# Fitting a minibinder to a nucleotidyl transferase domain protein

A phenylalanine projects from a target helix, flanked by tyrosine, leucine and histidine, with a strand and arginine-bearing loops nearby. This site belongs to a polymerase nucleotidyl transferase domain-containing protein from Nitrobacteraceae.

Target sequence: MTDVADIPLQTLIGKLRELAPALRAAGVKRLHIFGSRARGDARPDSDLDVLVETTSREEAPRFDYFKVLHLIEDHVGVRVQISMRDLLKPRMAERIADDLIEVF

Starting minibinder, 91 residues: PLEEAFKEVIEELSEEERKELKEFLPKAYEYFKKRKSLRFIVRAIQGKAFAFERKAFADFAEEFEDWILGDGGRSVEEVLEELRKYIRLLN

Every structure and binding effect here is computed, and however believable, none has been measured. Each round makes one replacement in the reference, the best binder so far.

## Round 1: isoleucine in place of Lys27

Does a hydrophobic side chain suit this spot on the binder's second helix?

Prediction: Computed binding holds steady. Both residues rest against target Phe66, so lysine's charge seems dispensable.

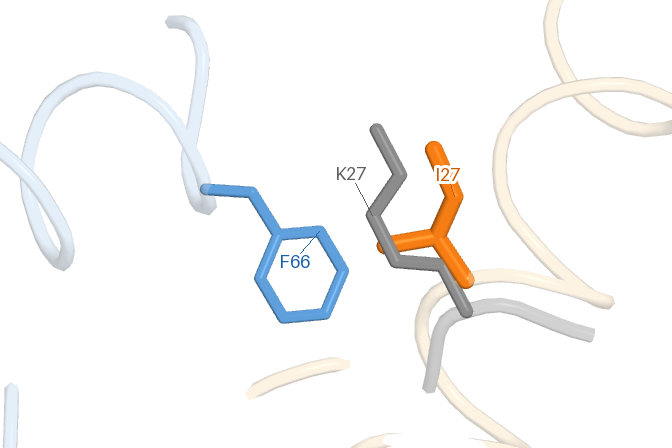
Isoleucine (orange) in place of Lys27 (gray), with target Phe66 (blue). The close-ups each come from a single predicted structure, whose polar contacts are dashed; the text counts only contacts that most of the models share.

## Round 2: threonine in place of Ala51

What does a little more bulk do on the binder's third helix?

Prediction: The design ranks about the same. Contact shifts from target Arg62 to Phe63, apparently an even trade.

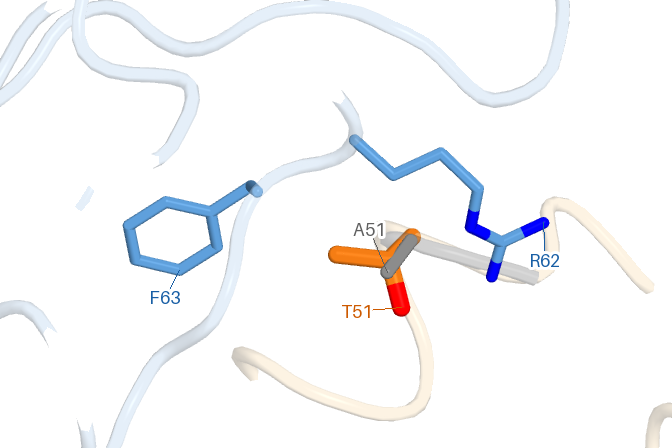
Threonine in place of Ala51, with target Arg62 and Phe63.

## Round 3: leucine in place of Phe50

How does the neighboring position respond to losing its ring?

Prediction: Computed binding goes up, and Leu50 enters the reference. Like phenylalanine, it meets target Met84, Asp86 and Leu87. The unchanged partners leave the gain unexplained, though a smaller side chain may fit more comfortably.

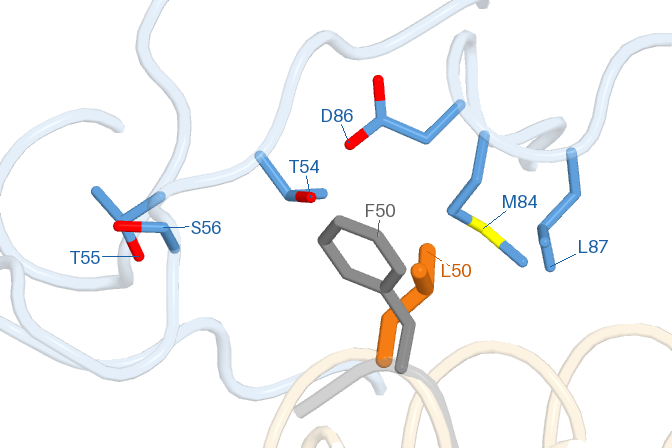
Leucine in place of Phe50, with target Met84, Asp86 and Leu87.

## Round 4: glutamate in place of Tyr31

What if an aromatic residue on the second helix becomes acidic?

Prediction: The ranking hardly moves. Glutamate keeps contact with target Phe66 but gives up Leu69 and His70, including the hydrogen bond to the histidine. Why this costs so little is unclear.

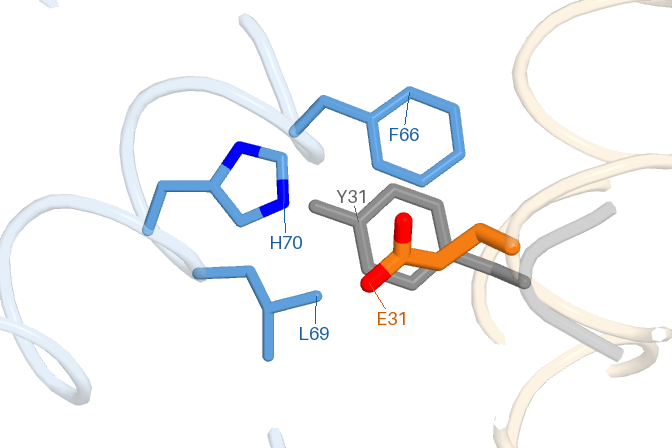
Glutamate in place of Tyr31, with target Phe66, Leu69 and His70.

## Round 5: asparagine in place of Arg43

How does a short amide compare with a long cation on the third helix?

Prediction: It ranks higher, and Asn43 is carried forward. Arginine leans on target Tyr65, whereas asparagine hydrogen-bonds to target Gln81 and the backbone of Ile82. Binder Ser37 and the Phe40 backbone also bond to Gln81, suggesting a closer polar match to the strand.

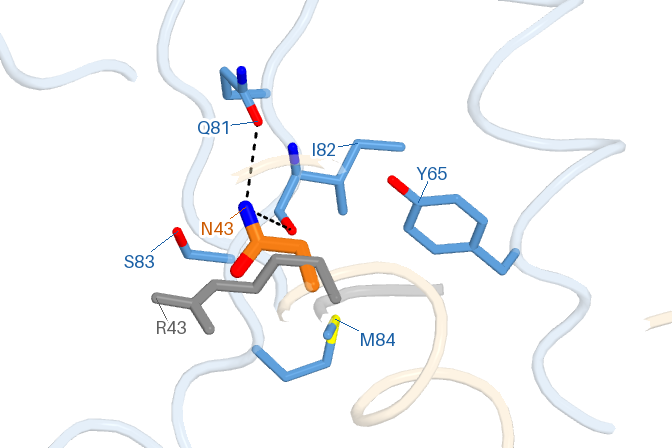
Asparagine in place of Arg43, with target Tyr65, Gln81 and Ile82.

## Round 6: aspartate in place of Arg35

What follows from reversing this charge on the second helix?

Prediction: Computed binding goes down. Arginine forms a salt bridge with target Glu73 despite lying near target Arg79. Aspartate pairs with Arg79 instead, while binder Phe40 loses target Leu69. These losses may outweigh the relief of repulsion.

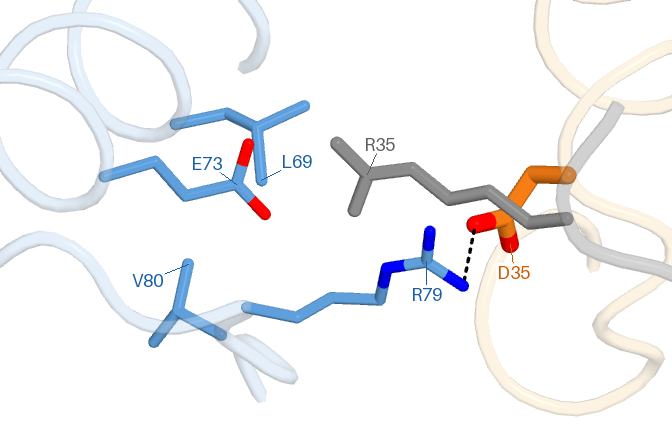
Aspartate in place of Arg35, with target Glu73 and Arg79.

## Round 7: methionine in place of Phe40

Can a flexible chain stand in for this ring on the third helix?

Prediction: The replacement is predicted to diminish binding. Phenylalanine spans target Tyr65, Phe66 and Leu69, while methionine reaches only Phe66 and loses the backbone hydrogen bond to target Gln81. The ring's breadth probably matters.

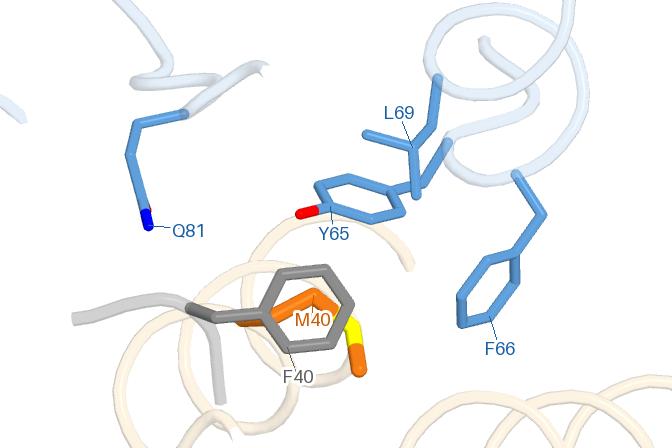
Methionine in place of Phe40, with target Tyr65, Phe66 and Leu69.

## Round 8: arginine in place of Lys27

Does the kind of positive side chain matter here?

Prediction: Computed binding stays level. Arginine still lies against target Phe66 and adds a hydrogen bond to His70, perhaps offset by the bond lost between binder Phe40 and target Gln81.

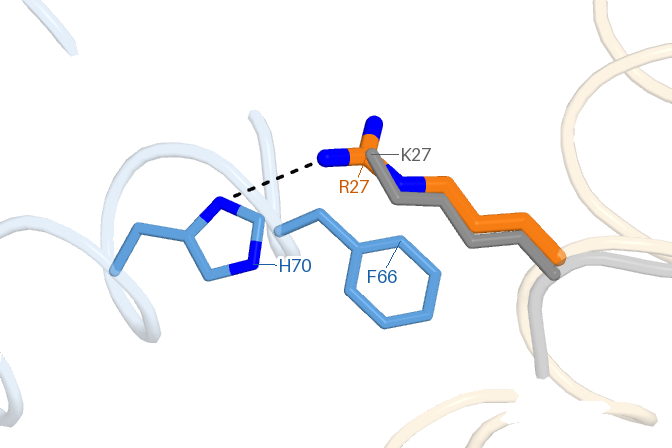
Arginine in place of Lys27, with target Phe66 and His70.

## Round 9: lysine in place of Glu53

How does the loop after the third helix take a charge reversal?

Prediction: The variant ranks alongside the reference. Glutamate touches target Ser56 and Arg57 and bonds to the latter's backbone. Lysine stays against Arg57 but trades that bond for a salt bridge to target Glu58.

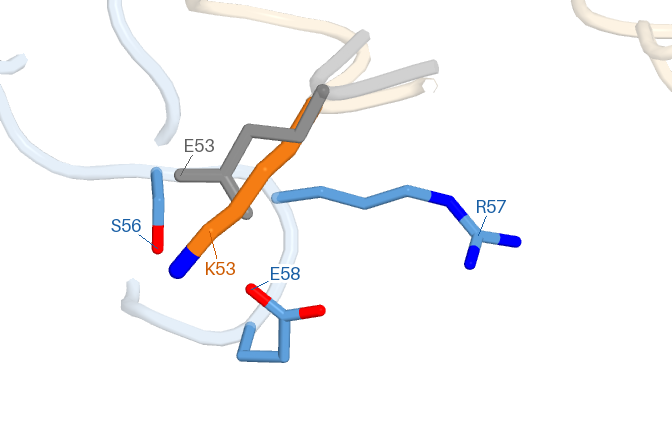
Lysine in place of Glu53, with target Ser56, Arg57 and Glu58.

## Round 10: methionine in place of Gln46

What happens when this third-helix amide turns nonpolar?

Prediction: The design ranks lower. Either residue contacts target Leu87, so the cause may lie elsewhere: binder Phe40 loses its bond to target Gln81, Asn43 its packing against target Ile82, and Asp66 its salt bridge to target Lys89.

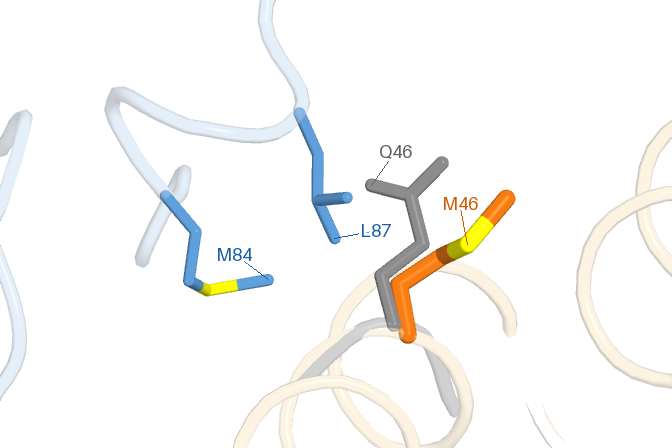
Methionine in place of Gln46, with target Met84 and Leu87.

## Round 11: glycine in place of Lys27

What does removing this side chain do?

Prediction: Computed binding goes down. Contact with target Phe66 disappears, and nearby hydrogen bonds rearrange. Since isoleucine and arginine are tolerated, the position probably needs some bulk, and glycine may also loosen the helix.

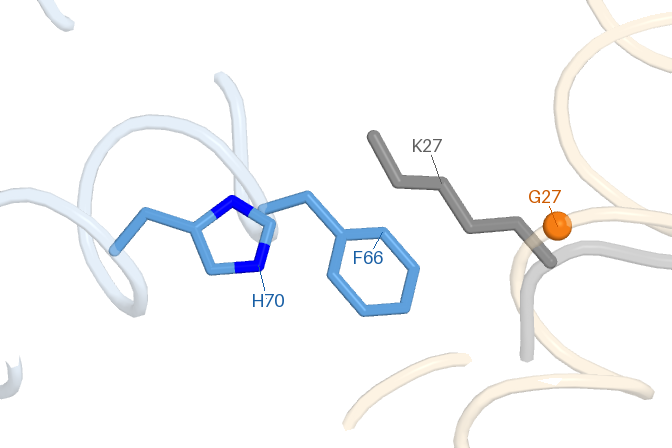
Glycine in place of Lys27, with target Phe66 and His70.

## Round 12: leucine in place of Phe40

How does a branched hydrophobic residue fare here?

Prediction: Leucine ranks lower. Like methionine, it retains target Phe66 but lets go of Tyr65, Leu69 and Gln81, suggesting that hydrophobicity alone is insufficient.

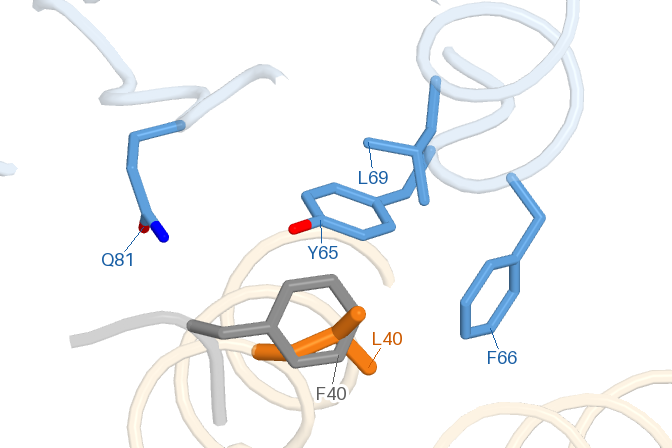
Leucine in place of Phe40, with target Tyr65, Phe66 and Leu69.

## Round 13: glycine in place of Glu53

What does removing a side chain do in the loop?

Prediction: This is predicted to boost binding, and Gly53 joins the reference. Glycine only grazes target Arg57, giving up glutamate's hydrogen bond, but binder Arg54 now settles against that arginine. Glycine may permit a backbone shape that neither glutamate nor lysine favors.

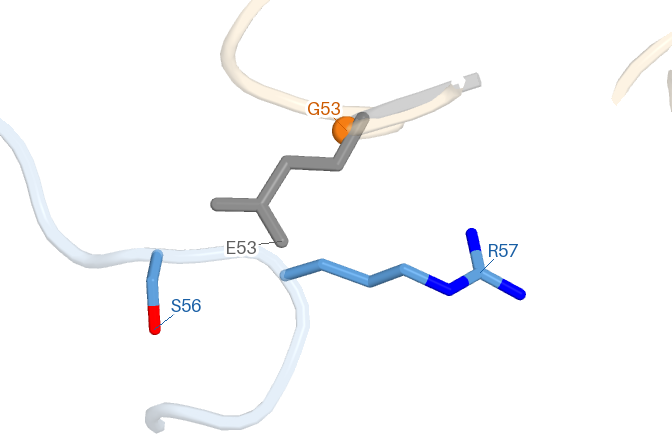
Glycine in place of Glu53, with target Ser56 and Arg57.

## Round 14: glutamate in place of Tyr31

Does this replacement act differently in a binder carrying Asn43 and Gly53?

Prediction: Again, computed binding is essentially unchanged. Target Phe66 remains in contact while Leu69 and His70 drop away, so tyrosine's extra reach appears optional.

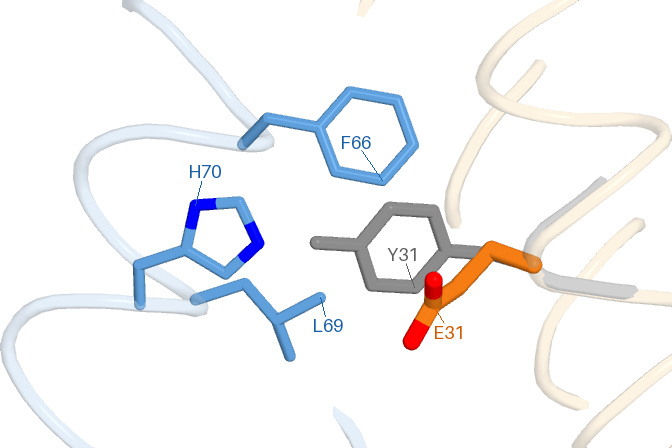
Glutamate in place of Tyr31, with target Phe66, Leu69 and His70.

## Round 15: alanine in place of Gly47

What does an added methyl group do on the third helix?

Prediction: Computed binding goes down sharply. Glycine just skims target Phe63, Tyr65 and Met84, whereas alanine presses on Tyr65 and Met84. Although alanine generally favors helices, there is probably no room for it here.

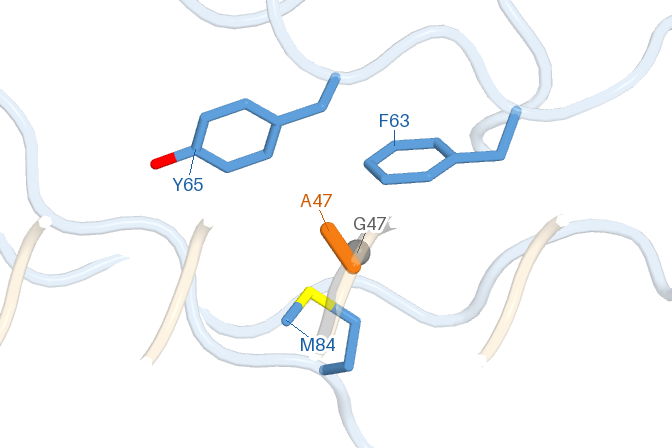
Alanine in place of Gly47, with target Phe63, Tyr65 and Met84.

## Round 16: isoleucine in place of Leu50

Does moving the side chain's branch point matter?

Prediction: The two rank about equally, so leucine stays. Isoleucine keeps target Met84 and Leu87 and exchanges Asp86 for Thr54. Either aliphatic shape seems to fit.

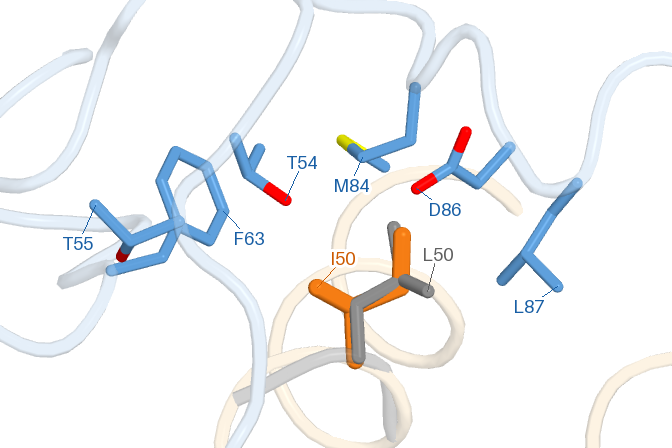
Isoleucine in place of Leu50, with target Thr54, Met84, Asp86 and Leu87.

## Round 17: lysine in place of Glu20

What if this second-helix acid becomes a base?

Prediction: Little changes in computed binding. The salt bridge to target Arg62 vanishes, but the backbone of binder Ala51 gains a hydrogen bond to that arginine, possibly compensating.

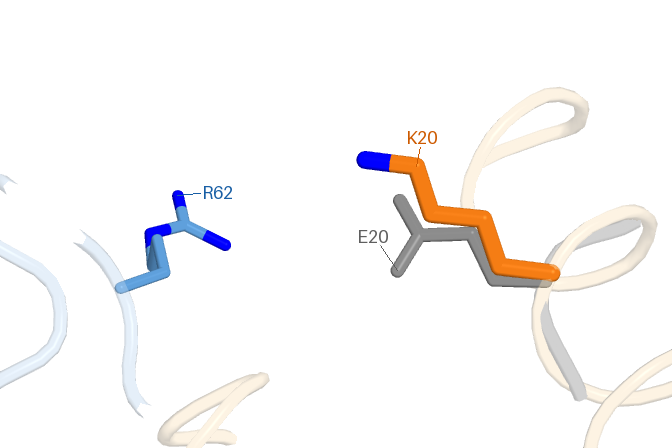
Lysine in place of Glu20, with target Arg62.

## Round 18: glutamine in place of Phe40

Does a polar side chain suit this position?

Prediction: Glutamine is predicted to diminish binding. It leaves target Tyr65, Phe66 and Leu69 to lie against Gln81 and bond to the Val80 backbone, which apparently cannot repay the lost ring contacts.

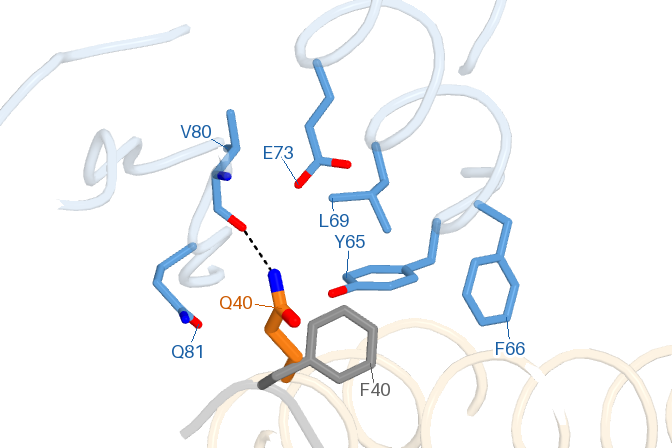
Glutamine in place of Phe40, with target Tyr65, Phe66, Leu69, Val80 and Gln81.

## What this target wants from a binder

The best design carries Asn43, Leu50 and Gly53, and ranks far higher than the start, with a confidently predicted interface.

Final sequence: PLEEAFKEVIEELSEEERKELKEFLPKAYEYFKKRKSLRFIVNAIQGKALAFGRKAFADFAEEFEDWILGDGGRSVEEVLEELRKYIRLLN

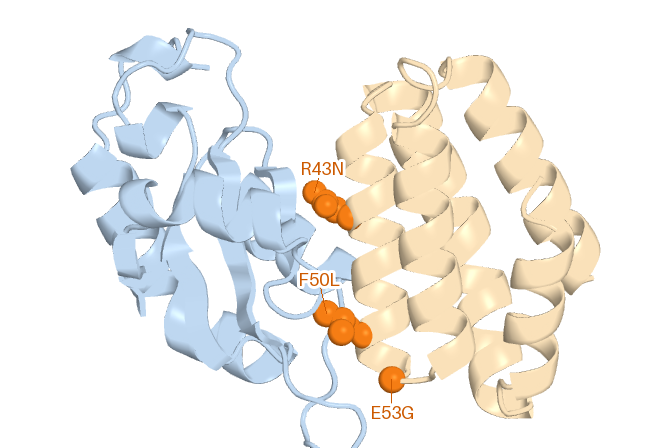
The final complex, with the target pale blue, the binder pale orange and the changed side chains as orange spheres.

The predictions favor phenylalanine at binder position 40, covering target Tyr65, Phe66 and Leu69, and a side chain at 27 that reaches Phe66. Along the target strand, they favor asparagine at 43 for hydrogen bonds and leucine or isoleucine at 50 beside target Met84. Binder Arg35 and Gln46 are worth keeping, as is glycine at 47, where space seems tight, and at 53 in the loop.

Binder positions 20, 31 and 51 tolerate the replacements tried. The predictions argue against glycine at 27, aspartate at 35, losing the ring at 40, methionine at 46 and, above all, even a methyl group at 47.